Biochemist: What surface does this 77-residue minibinder cover on Protein AroM from Actinomycetes?

The target sequence is: MTGTRTAARTRLGVVTIGQTPRVDLTPELAPLLPGITLVERGVLDGRTDEEIASFAPEPGDHALTTRLRDGRAAIIGEASVLRRLPAVVAELERDVDAVLLACTGPFPALAHTKPLFVPDRIIAHAVAAFAGDGGTVGVLAPLAEQADDTTTKFSRVLGAGTRITVAASSPYTGDEAALRTAASRLADDGAEVIALDCFGYTAAMRDAVADASGLPVVVARSVAARLAAEVLGARPR

The starting binder is: SGDAFVDTSFEELEDSDDPDERRQIFRHLLAYAIEEAKEAGDRERRSRFREELQEAKSSSSDPEAAAIDVVRRFLLS

Predicted complex (target, then binder):
């Protein structure tokens, strides 16, 4: 390519509910988004360990799991994220052409002035498009307590004729053996496709799940990045 | 705004016949209420909200309806 650098690259904001840099995430996104500059922001950026601890789920709240800068997992309350996420998105929009939420949480509609990619909707609809009517869809969620919420989420999109089965294995604290066991359980439950419903699941984890289950796998980070690439017209330079 | 979000959300909740849609609307109302309680300067009100929410979750024959009532009383009182 005789590429000139006279044209500004498209900039895609990537918002984690944890801390940046997401060294486990953005190197996997970049090859899927050729010609796109990634700009990271995190809801927990600049927060002390004490502040992060204060974001733990209150009674009745939903738990979300994420990654801190040092690689530790954190469990934080959805309420704390929802209060702070709009400001992070609004500020990031000043520096980018579009925003990708690097989380599959079922958040309410966020105010935005630029294209916003919502992986919660993306992964559910991608699975629906692949699976069609009826049958069984398996979902891996990071935390066992998310099972009912996860079932409701996918049922809204997949419809009453499709059964949802959920297994848990944290992409941050689990090991490969636990991941493979969870994948095998979904297959034994009759799943015909498996959704990896968290941005923490890596390509290596996708491969392990596919190998252990023998099933097609849809991964949140990959399918969201591929949709963003299509919409933004990503091209090799 | 917060007040508009709360009013609109309760109207949508009351208008919905779809159990899954109702749960989603309430999920976001609950998240909003939790943060309002944390930011409130009245510790007694925050503690009462937390206790009532826990009681609704654990002891009611209809935990969802009880939790909605707790959140409604907290946000609209």
């Amino acid at each position: 390519m005789t590429g000139t650098r006279t044209a500004a690259r498209t900039r895609l904001g990537v918002v984690t509910i944890g801390q940046t840099p997401r060294v486990d995430l953005t190197p996997e996104l970049a090859p899927l988004l050729p010609g796109i500059t990634l700009v990271e922001r995190g809801v927990l950026d600049g927060r002390t360990d004490e502040e992060i601890a204060s974001f733990a789920p209150e009674p009745g709240d939903h738990a979300l799991t994420t990654r801190l800068r040092d690689g530790r997992a954190a469990i934080i309350g959805e309420a704390s994220v929802l209060r702070r996420l709009p400001a992070v998105v609004a500020e990031l929009e000043r520096d980018v052409d579009a925003v990708l939420l690097a989380c599959t949480g079922p958040f309410p509609a966020l105010a935005h002035t630029k294209p916003l990619f919502v992986p919660d909707r993306i992964i559910a609809h991608a699975v629906a498009a692949f699976a069609g009517d009826g049958g069984t869809v398996g979902v891996l969620a990071p935390l066992a307590e998310q099972a009912d919420d996860t079932t409701t989420k996918f049922s809204r999109v997949l419809g009453a004729g499709t059964r949802i089965t959920v297994a848990a294995s944290s992409p941050y604290t689990g090991d490969e053996a636990a991941l493979r066991t969870a994948a095998s359980r979904l297959a034994d439950d009759g799943a015909e496709v498996i959704a990896l419903d968290c941005f923490g699941y890596t390509a290596a984890m996708r491969d392990a799940v596919a190998d252990a289950s023998g099933l097609p796998v849809v991964v949140a980070r990959s399918v969201a990045a591929r949709l963003a690439a299509e919409v933004l017209g990503a091209r090799p330079r | 705004s917060g007040d508009a979000f709360v009013d609109t959300s309760f109207e949508e909740l009351e208008d919905s016949d779809d159990p899954d849609e109702r749960r989603q609307i309430f999920r976001h109302l609950l998240a909003y209420a939790i943060e309002e309680a944390k930011e409130a300067g009245d510790r007694e009100r925050r503690s009462r909200f937390r206790e009532e929410l826990q009681e609704a979750k654990s002891s009611s024959s209809d935990p969802e309806a009880a939790a909605i009532d707790v959140v409604r009383r907290f946000l609209l009182s």

Structural biologist: It covers a patch of helices and loops mixing acidic residues, arginines and prolines, mostly with its second helix. Every structure and change in binding we discuss is computed, not measured.

Biochemist: Binder E36, in helix 2, forms a salt bridge with target R83. What does E36Q do?

Structural biologist: Predicted binding is reduced, and the mutant has no reliable placement. Glutamine is similar in size, so the missing charge probably matters.

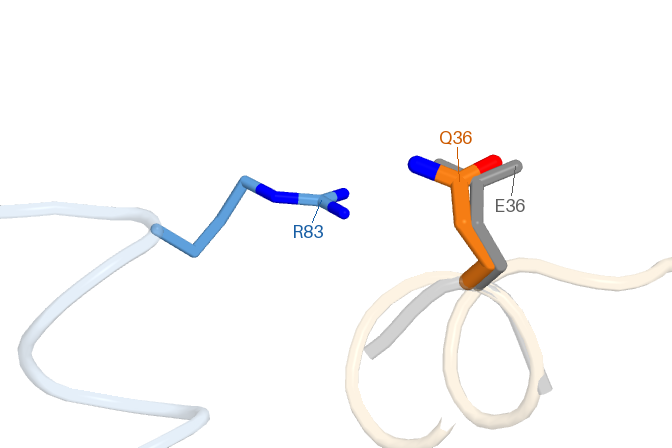
E36Q overlaid on the earlier pose near target R83, with the old side chain gray, the new one orange and target residues blue. Only one of the repeated predictions is pictured each time, with dashes for its possible hydrogen bonds; some don't hold up in repeat predictions, and the text doesn't count them.

Biochemist: And replacing that salt bridge with a hydrophobic side chain, E36M?

Structural biologist: That also reduces predicted binding, leaving the pose uncertain. Both results suggest that target R83 prefers an acidic partner.

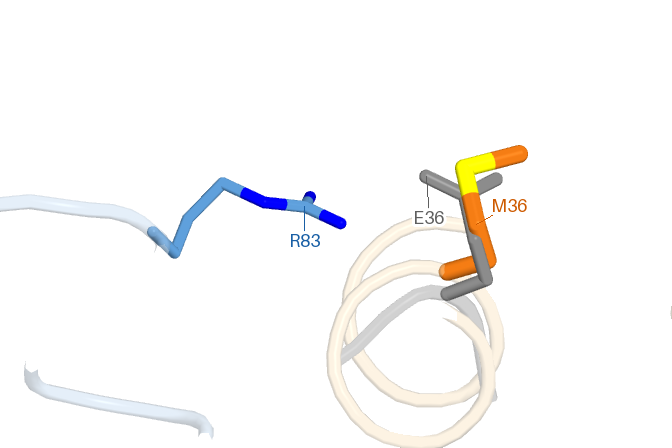
E36M overlaid on the earlier pose, with target R83.

Biochemist: R27, in helix 2, pairs with target E78 and D149 and rests against H62 and P106. What about R27E?

Structural biologist: Predicted binding is reduced, with no dependable pose. A glutamate would presumably repel both target acids.

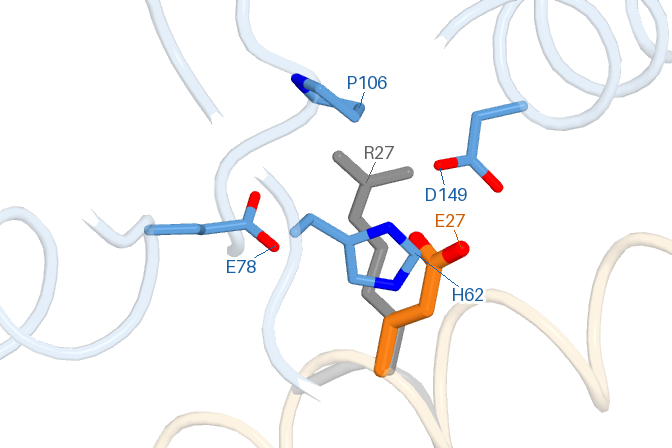
R27E overlaid on the earlier pose, with target H62, E78, P106 and D149.

Biochemist: Further along, K38 hydrogen-bonds to target S80 and the S54 backbone, and touches E58. How does K38I fare?

Structural biologist: It shows reduced predicted binding and cannot be placed confidently. Isoleucine's side chain cannot donate hydrogen bonds, which may be why.

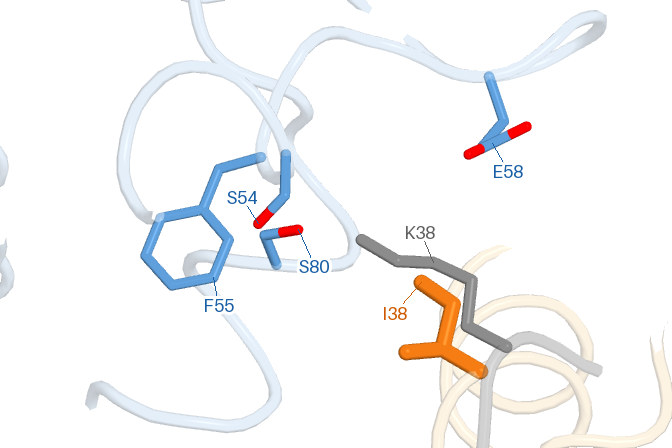
K38I overlaid on the earlier pose, with target S54, F55, E58 and S80.

Biochemist: A31, midway along helix 2, sits against target A79. What happens with A31V?

Structural biologist: Predicted binding is reduced. The pose is unresolved, but a branched side chain may crowd this spot.

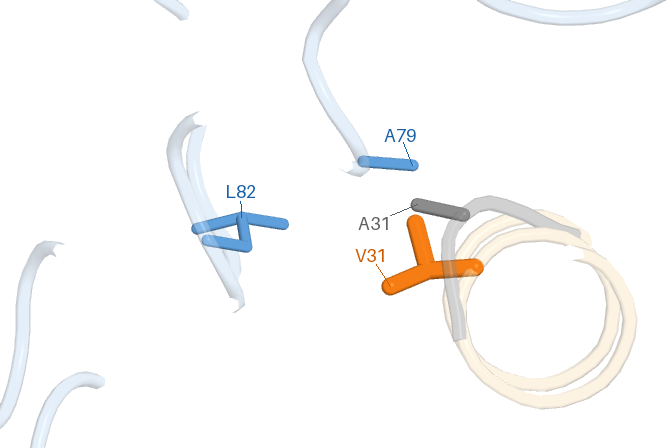
A31V with target A79 and L82.

Biochemist: One turn on, I34 lies against target E58, D61 and A79. What does I34H give?

Structural biologist: Reduced predicted binding, without a trustworthy pose. A polar ring may fit poorly in isoleucine's place.

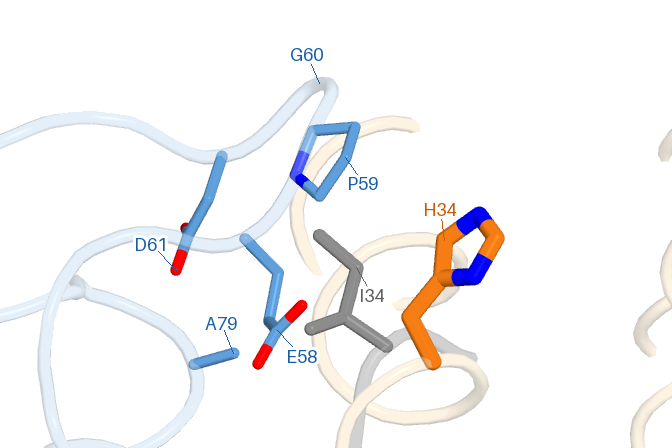
I34H with target E58, P59, G60, D61 and A79.

Biochemist: L30, in the same helix, only grazes target G60. And L30Y?

Structural biologist: The mutation reduces predicted binding, and no clear arrangement emerges. Perhaps the target loop leaves too little room for tyrosine.

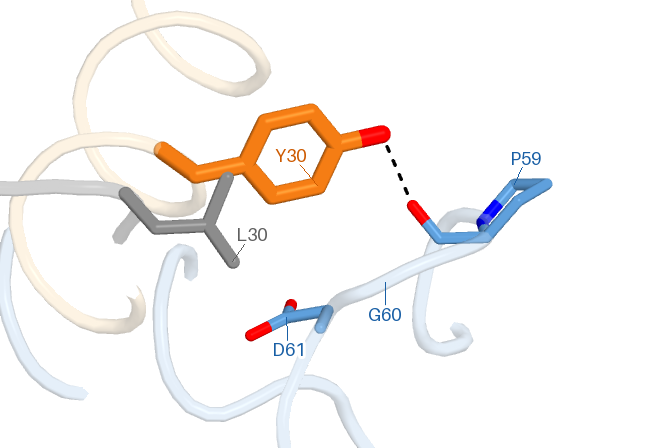
L30Y with target P59, G60 and D61.

Biochemist: Q24, early in helix 2, brushes target P106 and R156. What about Q24M?

Structural biologist: Predicted binding is greatly improved, and this mutant becomes the current lead. M24 settles against target P106, K153 and R156. Flexible, nonpolar methionine probably suits the proline ring and the hydrocarbon stems of those basic residues.

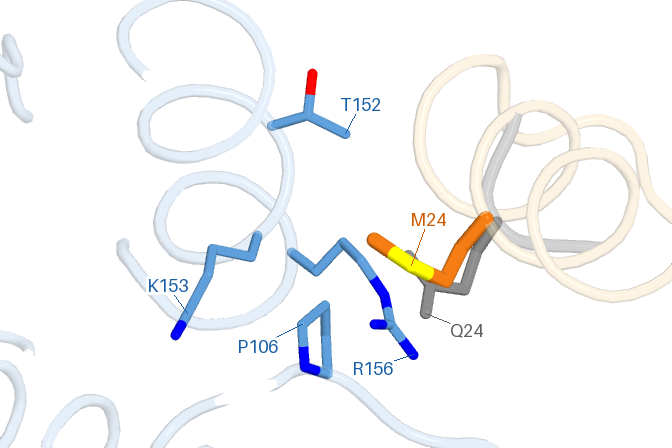
Q24M with target P106, T152, K153 and R156.

Biochemist: In that lead, H28 of helix 2 hydrogen-bonds to the target's P106 backbone and touches F107 and P108. What does adding H28R do?

Structural biologist: It improves predicted binding, making Q24M/H28R the current lead. R28 keeps only target P108, but binder R27 takes over the backbone hydrogen bond and also reaches P108, while binder A31 meets target L82. These gains may outweigh the contacts lost between binder D20, M24 and R46 and target T152, R156 and E58, respectively.

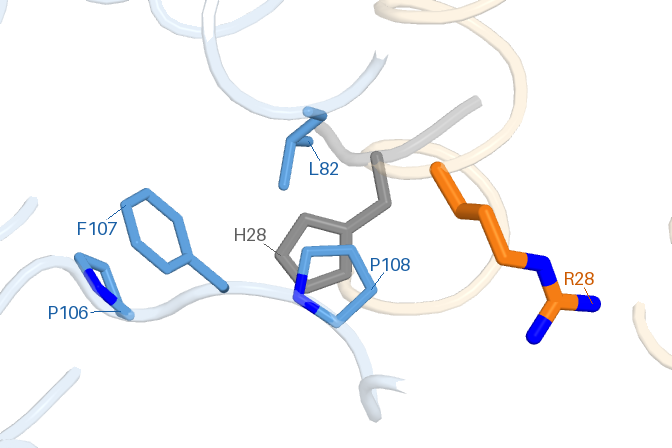
H28R with target L82, P106, F107 and P108.

Biochemist: I34 still touches target E58, D61 and A79. How about its isomer, I34L?

Structural biologist: Predicted binding is sharply reduced, and the placement becomes uncertain. Leucine is similarly hydrophobic, so shape seems to matter.

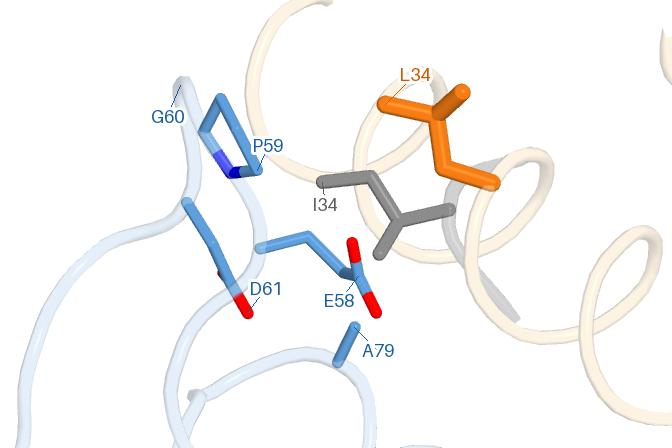
I34L with target E58, P59, G60, D61 and A79.

Biochemist: Y32, in helix 2, makes only glancing contact with target R83. What follows from Y32Q?

Structural biologist: A large reduction in predicted binding. Q32 has no persistent target contact, and binder E36 loses its salt bridge to target R83. The tyrosine may help position that pair.

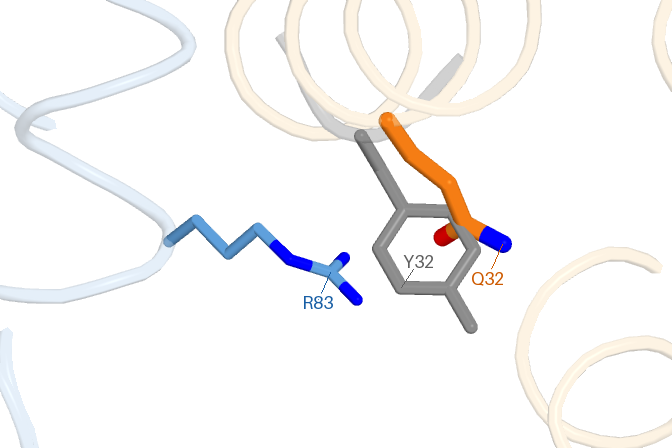
Y32Q with target R83.

Biochemist: What if I34S puts a small polar residue against target E58, D61 and A79?

Structural biologist: Predicted binding is greatly reduced, with no reliable pose. Serine probably leaves isoleucine's space unfilled.

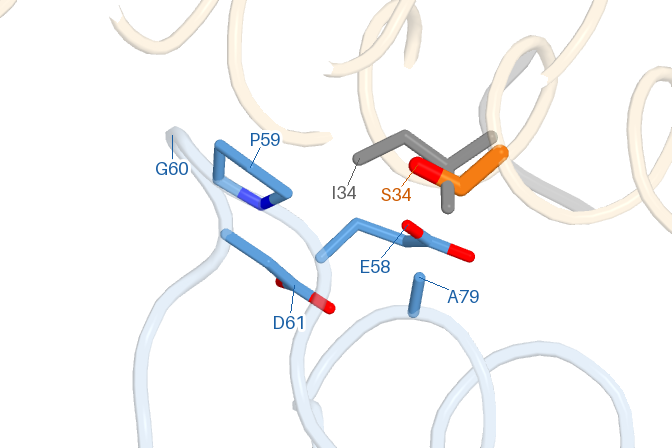
I34S with target E58, P59, G60, D61 and A79.

Biochemist: In helix 3, L53 leans on target G60. And L53M?

Structural biologist: Predicted binding is essentially unchanged, so the current lead keeps L53. M53 touches target P59 instead, binder L30 meets target G60, and binder R46 regains target E58. However, binder R27 and A31 lose the contacts gained with H28R, so the changes may cancel.

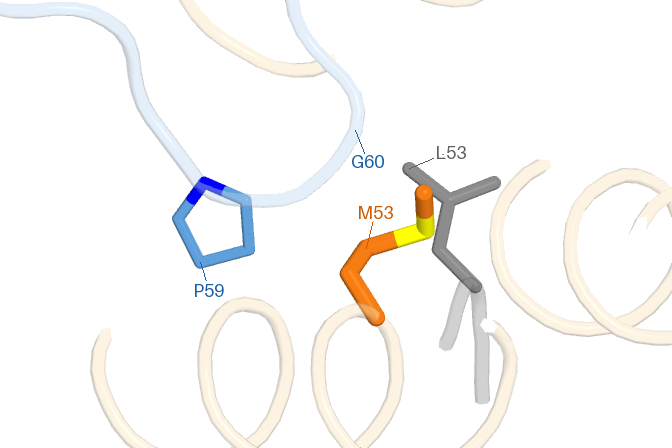
L53M with target P59 and G60.

Biochemist: Back at L30, with its faint contact to target G60, what does L30R do?

Structural biologist: It strongly reduces predicted binding. R30 hydrogen-bonds to target H62, while binder R27 loses target P108. As with tyrosine, a larger residue may disturb the fit, though these contacts hardly explain so large an effect.

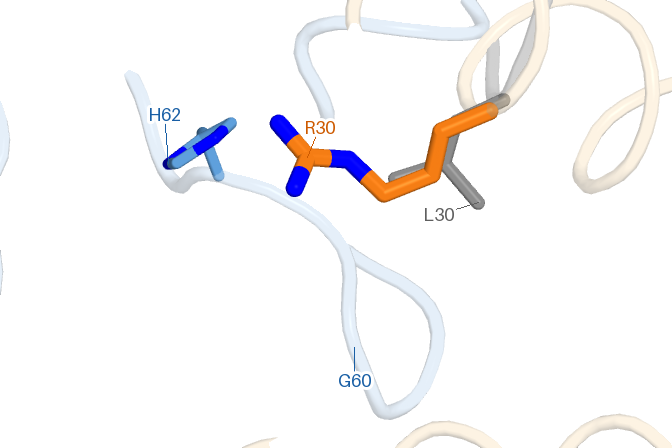
L30R with target G60 and H62.

Biochemist: R50, in helix 3, forms a salt bridge with target E58 and touches P59. How does R50H fare?

Structural biologist: Predicted binding is improved, and R50H joins the current lead. H50 lies against both target residues, binder R46 now pairs with target E58, and binder E35 gains a hydrogen bond to the target's S80 backbone. The compact ring may fit this loop while R46 supplies the charge.

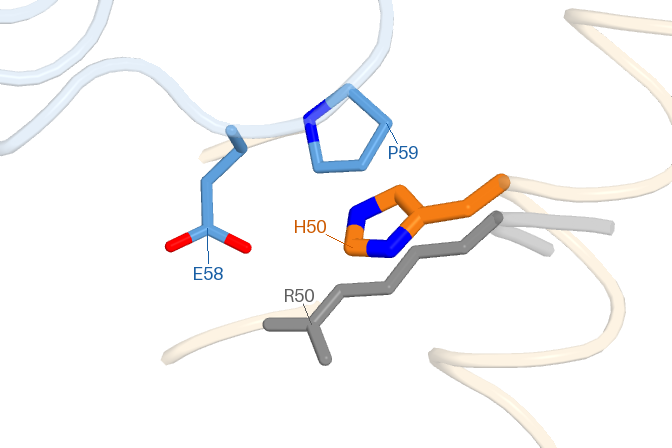
R50H with target E58 and P59.

Biochemist: I34V keeps the branching beside target E58, D61 and A79 but removes one carbon. What happens?

Structural biologist: Predicted binding is greatly reduced, and the pose is in doubt. Together with histidine, leucine and serine, this suggests that the site needs both isoleucine's size and its shape.

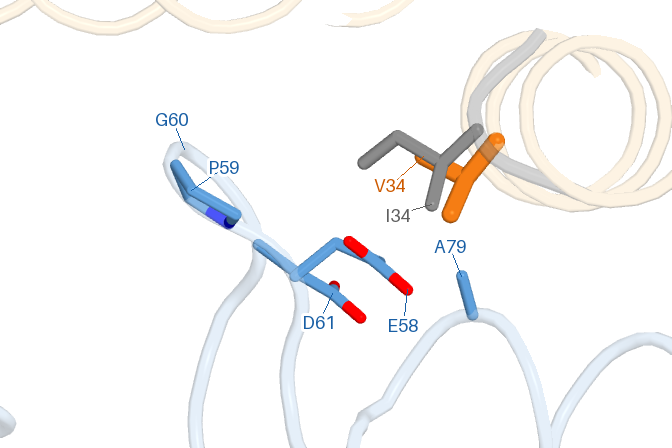
I34V with target E58, P59, G60, D61 and A79.

Biochemist: E21, early in helix 2, has no lasting contact with the target. What about E21F?

Structural biologist: This mutant has much reduced predicted binding and no convincing placement. Contacts don't explain it, though replacing a charge with an aromatic ring might unsettle the binder itself.

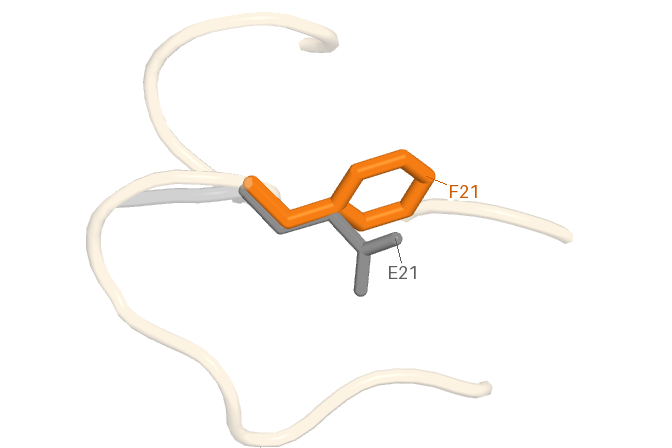
E21F overlaid on the earlier pose, with no target residue close enough to draw.

Biochemist: Which design comes out best overall?

Structural biologist: Q24M/H28R/R50H, with a confidently modelled interface and greatly improved predicted binding over the start.

Its sequence is: SGDAFVDTSFEELEDSDDPDERRMIFRRLLAYAIEEAKEAGDRERRSRFHEELQEAKSSSSDPEAAAIDVVRRFLLS

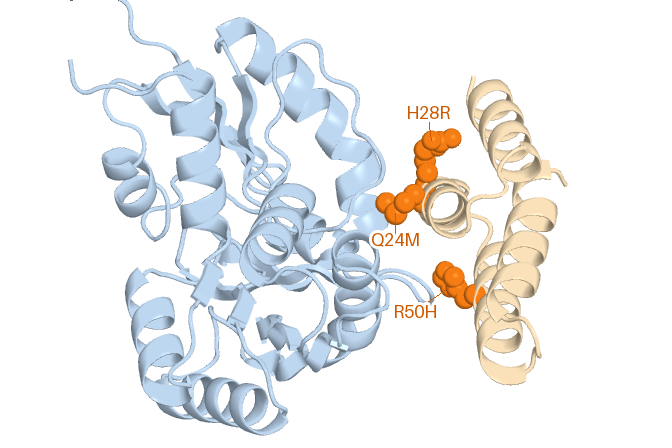
The whole final complex, with the target pale blue, the binder pale orange and the Q24M/H28R/R50H side chains as orange spheres.

Biochemist: So what does this target want from a binder?

Structural biologist: The predictions favor a helix that matches its charges. Binder R27 pairs with target E78 and D149, binder E36 and E39 with target R83, and binder E35 with target R84, while binder K38 donates hydrogen bonds to target S54 and S80.

They also favor methionine at binder position 24 and arginine at 28, both against target P108 in the final model, and a small alanine at 31 and specifically isoleucine at 34, both against target A79. On helix 3, they prefer histidine at 50 against target E58 and P59, with binder R46 providing the salt bridge.

They argue against reversing the binder's charge at 27, removing it at 36 or 38, enlarging 30 or 31, and reshaping 34. Binder Y32 and E21 also look worth keeping, since a residue with little direct contact can still matter to predicted binding.